The target is the RWD domain of Maintenance of telomere capping protein 5 from Saccharomyces cerevisiae.

Target sequence: EEVSAIGHKFPKVVFEKISVSTRELCLTLNGPWSEENPDDYIFLRISINFPLNYPNKGDPPKFTIEENSNLTMSKRQEILSNLATIGQKYTDSNLYCLEPCIRFVLGEKVSL

Starting binder sequence: NNLTIEEILEIFNSLMRRIDELKKLEASGLISGKERERTRRELRIAQFLAVVALMKYLAKEAQ

Computed backbone of the complex, before any changes:
Amino acid sequence: EEVSAIGHKFPKVVFEKISVSTRELCLTLNGPWSEENPDDYIFLRISINFPLNYPNKGDPPKFTIEENSNLTMSKRQEILSNLATIGQKYTDSNLYCLEPCIRFVLGEKVSL
Amino acid sequence: NNLTIEEILEIFNSLMRRIDELKKLEASGLISGKERERTRRELRIAQFLAVVALMKYLAKEAQ
């Protein structure tokens, strides 16, 4: 995975916490999601906890939404369900799932 | 290029220290304009590299 390429791919991502000891990554997505409607601001803080076998043996990370704006409980559960599905799909193949999960949250329509 | 767990931790710890230094520099107000943007870019790169180091650490422990 190309380090410098990912650095410029995700300009709207803020890394809040990066921890080896707790196996955690916390990131915040913040900004307008629509150019047509710049007042539509989305704030989403997601915590990712990695199990011991990640990315191997179908062992996906656990996702929680720590903070958000303007999201219903139903929508939060939908996002978490989609993230779990992506994580399971990639880890079933022993693949890291971080980039595809970030792309999903950023609203990139992935036909994958 | 198989790194040991200890080598990965050394890289991670070094990156976390650099991240702290870059955050302090940005917060200091001592830089502006192009210097501030360069510092922000370096901070994002260091943070991403720390994420990569975390991923490598996780993979090593899964062995």
């Amino acid at each position: 995975e190309e380090v410098s390429a990912i650095g410029h791919k995700f300009p709207k991502v803020v890394f809040e916490k990066i921890s080896v000891s707790t196996r955690e990554l916390c990131l915040t997505l913040n900004g307008p999601w629509s150019e047509e409607n710049p007042d539509d601001y989305i704030f989403l803080r997601i915590s990712i906890n990695f199990p011991l076998n990640y990315p191997n043996k179908g062992d996906p990370p656990k996702f929680t939404i720590e903070e958000n704006s303007n999201l219903t409980m139903s929508k939060r559960q939908e996002i978490l369900s989609n993230l779990a599905t992506i994580g399971q799909k990639y880890t079933d193949s022993n693949l890291y799932c971080l980039e595809p999960c970030i792309r999903f949250v950023l609203g990139e329509k992935v036909s994958l | 290029n198989n790194l040991t767990i200890e080598e990965i931790l050394e890289i991670f710890n070094s990156l976390m220290r650099r991240i702290d230094e870059l955050k302090k520099l940005e917060a200091s107000g001592l830089i502006s304009g192009k210097e501030r943007e360069r510092t922000r870019r370096e901070l994002r790169i260091a943070q991403f590299l720390a994420v990569v180091a975390l991923m490598k650490y996780l993979a090593k422990e899964a062995q």

All structures and binding outcomes described here are computed predictions, not measurements.

Q: What does L49F/A50L/L58Y, in the binder's second helix, do to the starting design?

A: Predicted affinity is far lower. Originally, binder A50 rests on target I18 and L58 on target R23 and F50, while L49 has no stable partner. The variant cannot be placed reliably. Larger side chains may crowd the interface, but no single substitution can be blamed.

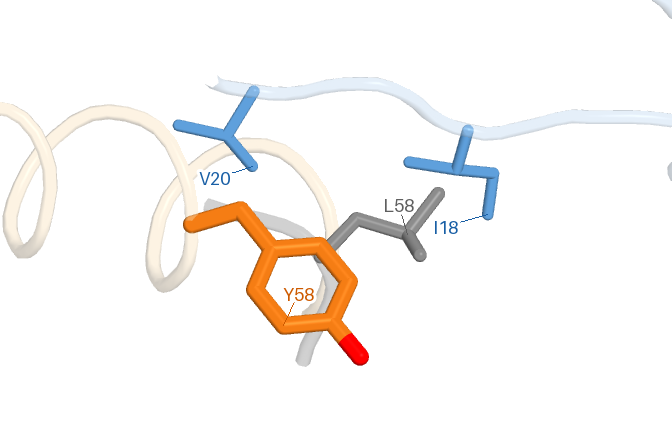
L58Y near target I18 and V20, with the old binder overlaid on the new pose, the old side chain gray, the new one orange and target residues blue. Only one of the repeated predictions is pictured each time, with dashes for its possible hydrogen bonds; only those that persist from model to model count as bonds in the text.

Q: How does L54R/E61Y compare with the start?

A: It scores far below. Binder L54 normally meets target I18 and V20, whereas E61 only grazes target R23 and L52. No dependable binding arrangement emerges, plausibly because arginine brings charge onto a nonpolar patch, although E61Y may contribute.

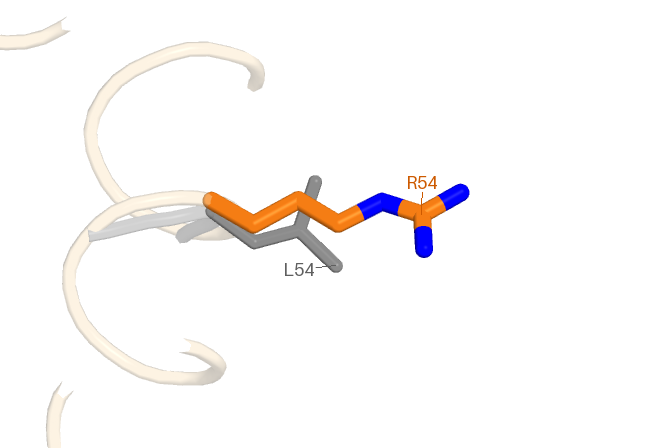
L54R, with the old binder overlaid on the new pose and no target residue near enough to draw.

Q: What happens with L54Y alone?

A: The substitution is computed to be strongly unfavorable. Leucine's fit against target I18 and V20 gives way to an uncertain pose. Tyrosine's hydroxyl may be hard to accommodate there, since burying it without a hydrogen-bond partner is costly.

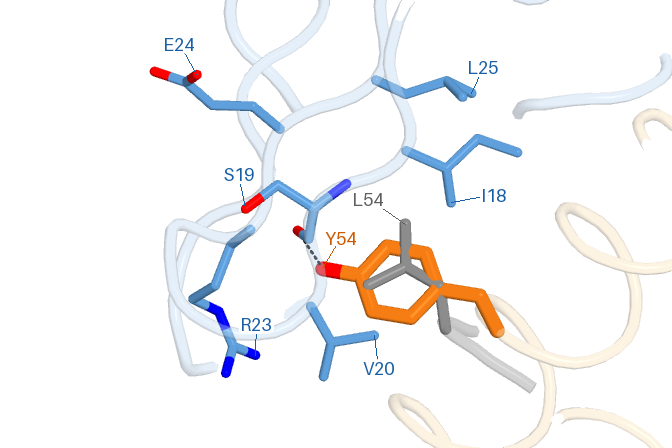
L54Y beside target I18, V20, R23 and L25.

Q: How does F12I/M55L, with one substitution in each helix, fare?

A: Predicted affinity is much lower. In the start, binder F12 covers target I18, S19 and V20, and M55 touches target F50. The new contacts are unreliable. Isoleucine may cover less surface than the ring, but this trial cannot separate the two substitutions.

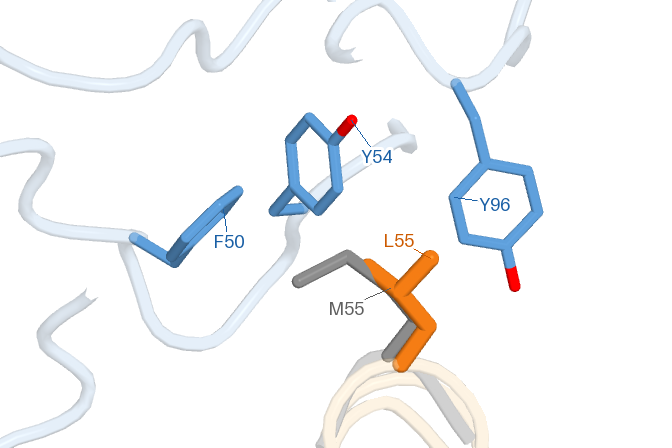
M55L with target F50, Y54 and Y96.

Q: What is the effect of E7Q/M16Q/F48G?

A: The variant scores far below the start and has no convincing pose. Binder E7 and M16 originally make little or no contact, while F48 lies against target V3 and I6. Glycine removes that ring and tends to destabilize helices, making it the likeliest cause.

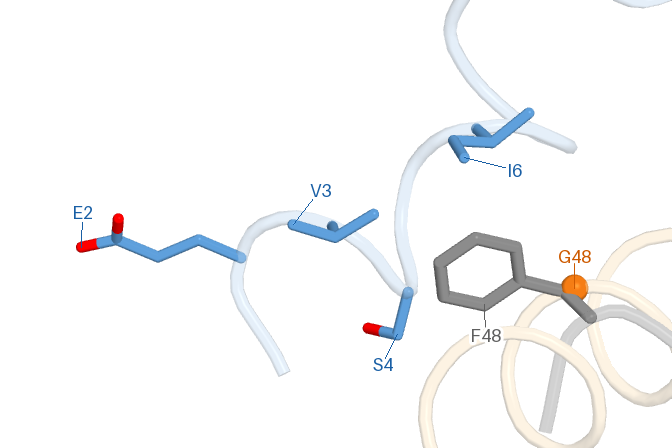
F48G with target E2, V3, S4 and I6.

Q: What does A27K/M55L do?

A: Predicted affinity is essentially unchanged, so the start remains the current lead. Binder position 27 has no lasting contact either way, and position 55 trades target F50 for Y96 and L98. Elsewhere, binder K23 gains a hydrogen bond to the target backbone while R44 loses some. Leucine seems tolerated at 55, which points to F12I as the problem in F12I/M55L.

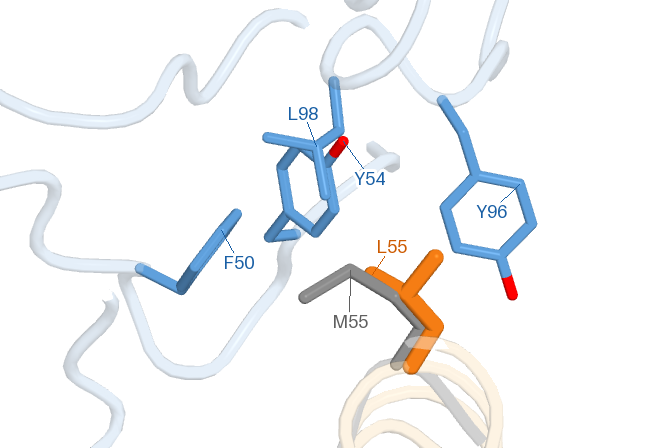
M55L with target F50, Y54, Y96 and L98.

Q: Where does F12H/L49K/K56A rank?

A: It scores below the current lead, and its placement is uncertain. Of these binder residues, only F12 has steady contacts beforehand, with target I18, S19 and V20. The more polar histidine probably suits that surface less well, though the two charge changes could also matter.

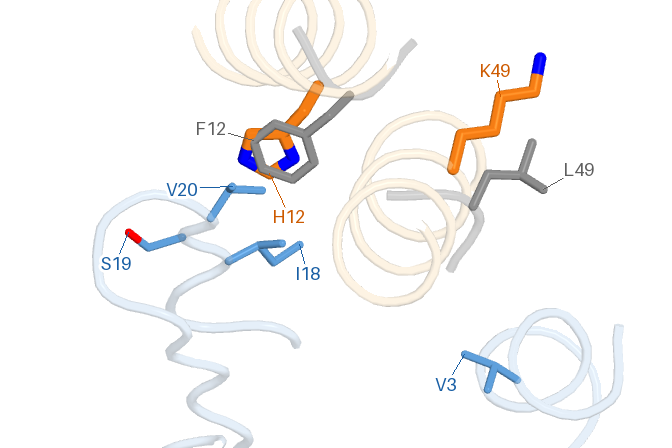
F12H and L49K with target V3, I18, S19 and V20.

Q: What follows from F12N/M16L/L58Y?

A: This set is computed to be highly unfavorable, with no trustworthy pose. Small, polar asparagine replaces the ring over target I18 and V20, and tyrosine alters the contact with target R23 and F50. Either could be responsible. Binder M16, which only brushes target I18, seems a weaker suspect.

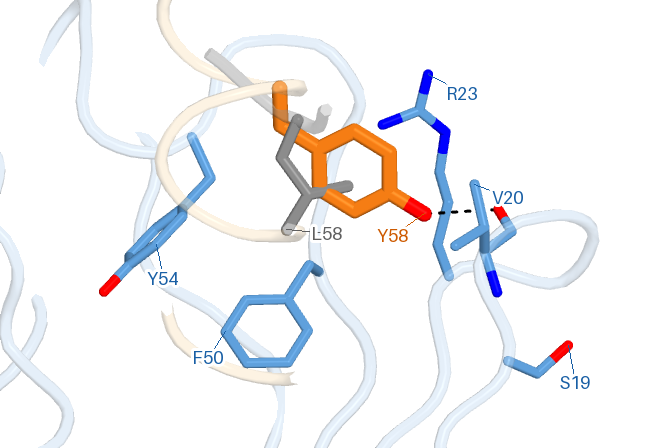
L58Y with target V20, R23, F50 and Y54.

Q: How does Q47R/F48W, at neighboring positions in the second helix, perform?

A: Predicted affinity is higher, and this becomes the current lead. Binder Q47 touches target F15; R47 keeps that contact, hydrogen-bonds to the F15 backbone and reaches target I18. At binder position 48, tryptophan gives up target V3, retains I6 and adds G7, F10 and F15. The longer side chain and broader ring together appear to outweigh binder R44's lost hydrogen bonds to the target backbone.

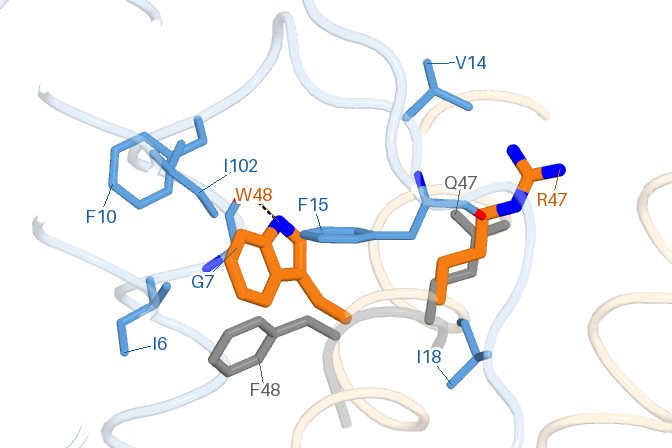
Q47R and F48W with target I6, G7, F10, F15 and I18.

Q: What does E61V do to this new lead?

A: It scores slightly above, and is carried forward. Near the binder's C terminus, glutamate and valine both merely skim target R23 and L52, so the contacts do not explain the small gain.

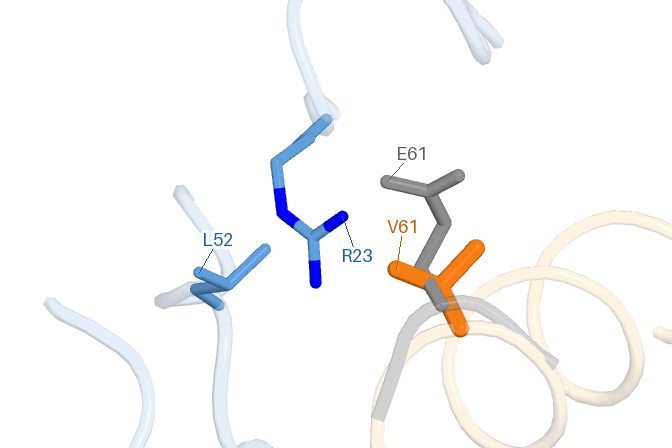
E61V with target R23 and L52.

Q: What happens with L54F?

A: Predicted affinity stays about level, and L54 is retained. Phenylalanine keeps leucine's contacts with target I18 and V20 and adds S19, R23, L25 and F50. However, binder R47 and A50 lose packing, perhaps cancelling the benefit. Since a ring fits here, the hydroxyl is the likely trouble with L54Y.

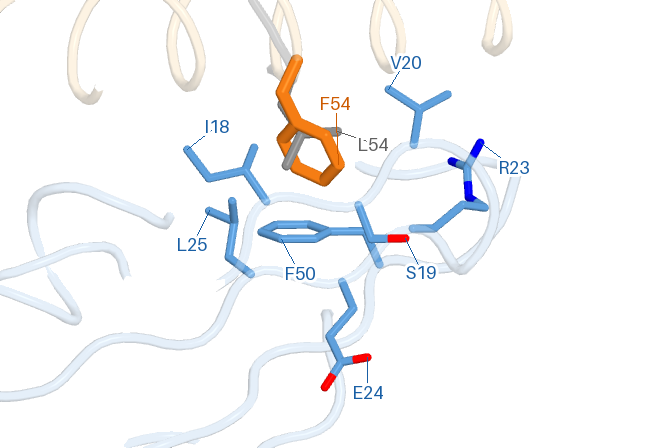
L54F among target I18, S19, V20, R23, L25 and F50.

Q: How does M55W/Y57W compare with the current lead?

A: It scores far below. In the lead, binder M55 sits against target F50 and L98, and Y57 against target V20. The variant has no well-defined pose. Tryptophan may be too bulky where flexible methionine fits, although its effect at 57 cannot be separated out.

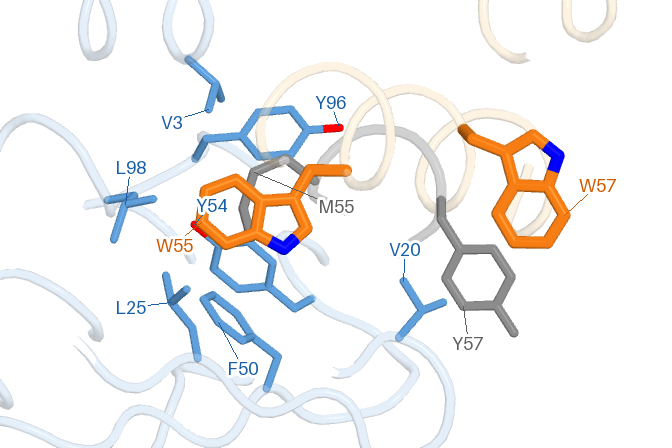
M55W and Y57W with target V20, F50, Y96 and L98.

Q: And M55S/K56Y?

A: Predicted affinity is far lower, and the binder cannot be positioned with confidence. Serine is probably too short and polar to replace methionine against target F50 and L98. Binder K56 hardly reaches target Y96 in the lead, but tyrosine there may play a part.

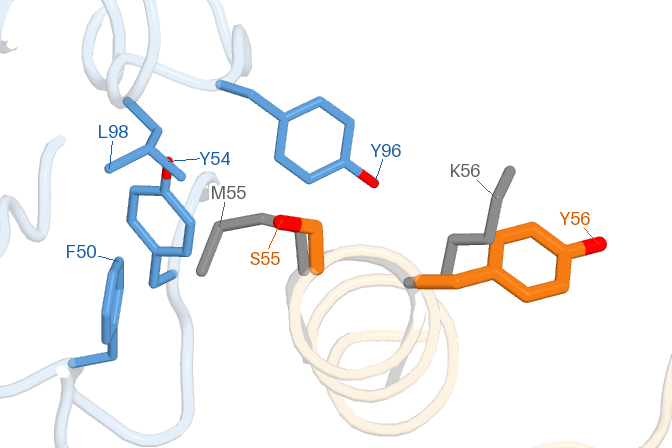
M55S and K56Y with target F50, Y54, Y96 and L98.

Q: What is the result of R47Q/L54F?

A: The pair is computed to be unfavorable. Binder F54 again spreads toward target L25 and F50, while binder A50 and L58 lose packing. Because L54F alone is neutral, the drop points to R47Q, at least alongside F54. Glutamine still touches target F15 and bonds to its backbone, so that bond does not explain arginine's advantage; length or charge might.

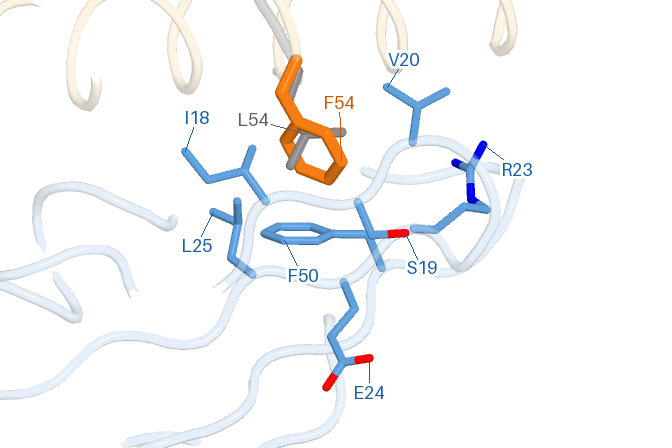
L54F with target I18, V20, R23, L25 and F50.

Q: How does L58Q fare on its own?

A: It scores far below the current lead. Leucine contacts target R23, F50 and Y54, whereas glutamine keeps only F50. Binder M55 also loses target L98, and binder A59 loses target Y96. Despite some new contacts elsewhere, a polar amide seems poorly matched to this largely aromatic patch.

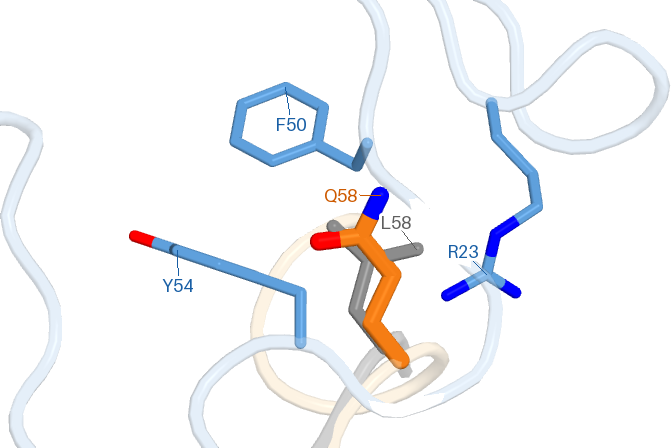
L58Q with target R23, F50 and Y54.

Q: What does W48L/K56Y/A59V do?

A: Predicted affinity is much lower, with no reliable pose. In the lead, binder W48 spans target I6, G7 and F15, while A59 rests on target Y96 and K56 just grazes it. Leucine may underfill the first site, and the larger replacements may crowd the second.

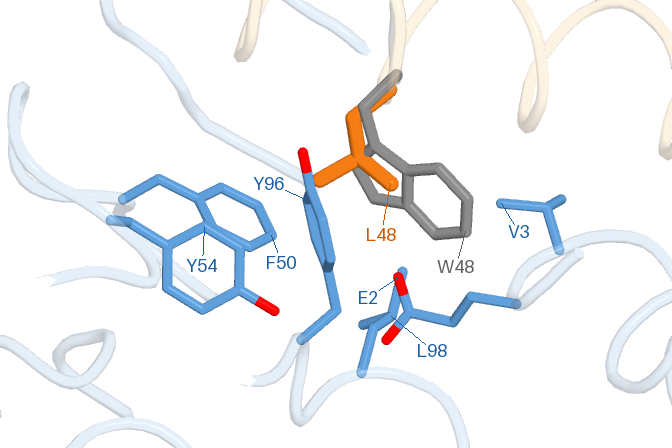
W48L, with the old binder overlaid on the new pose, near target V3, F50, Y96 and L98.

Q: Where does V51F/A62Q rank?

A: It scores far below the current lead, and its binding geometry is uncertain. Binder V51 ordinarily nestles among target F15, I18 and L25, and A62 touches target N53. A ring at the central position 51 could push the helix away, though A62Q is not tested separately.

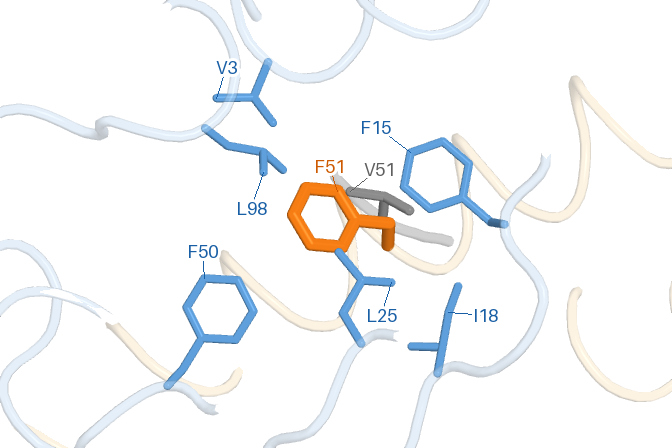
V51F with target F15, I18, L25 and F50.

Q: What is the effect of M55L/L58F/V61L?

A: The combination is computed to be favorable and becomes the current lead. Binder L55 keeps target F50 and L98 and adds Y96. Binder F58 holds target R23 and F50 but loses Y54, and L61 only brushes target R23. Other contacts shift, with binder W48 gaining target V13 and binder A50 losing target I18. The hydrophobic face may fit better overall, but no one substitution can take the credit.

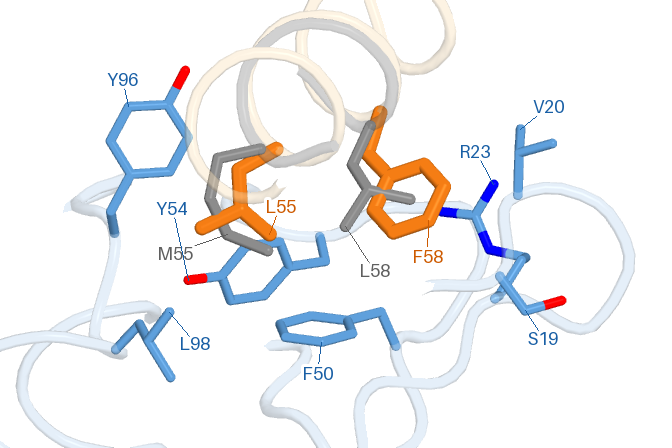
M55L and L58F with target R23, F50, Y54, Y96 and L98.

The best design overall carries Q47R/F48W/M55L/L58F/E61L relative to the start. Its predicted affinity is far higher, and its interface is modelled with moderate confidence.

Final binder sequence: NNLTIEEILEIFNSLMRRIDELKKLEASGLISGKERERTRRELRIARWLAVVALLKYFAKLAQ

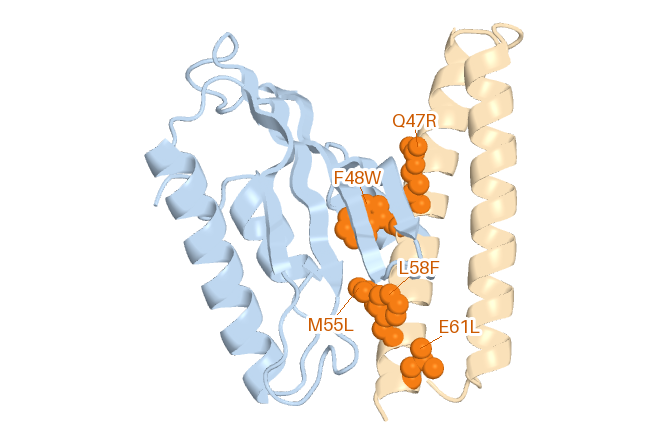
The final complex, with the target pale blue, the binder pale orange and side chains that differ from the start as orange spheres.

Against this target, the predictions favor a mostly hydrophobic face on the binder's second helix, supported by first-helix F12 over target I18 and V20. At one end, they favor arginine at 47, bonding to the backbone of target F15, paired with tryptophan at 48 across target I6, G7, F10, V13 and F15. In the middle, compact valine at 51 fits target F15, I18 and L25, and either leucine or phenylalanine at 54 suits the surface around target V20. Farther along, the preferred combination puts leucine at 55 against target F50, Y96 and L98, and phenylalanine at 58 against target R23 and F50.

The clearest things to avoid in the binder are tyrosine at 54 and glutamine at 58, each of which sharply lowers predicted affinity alone. Combined substitutions also argue, less directly, against replacing F12, shrinking 48, enlarging 51, charging 54, putting serine or tryptophan at 55, or placing tyrosine at 58.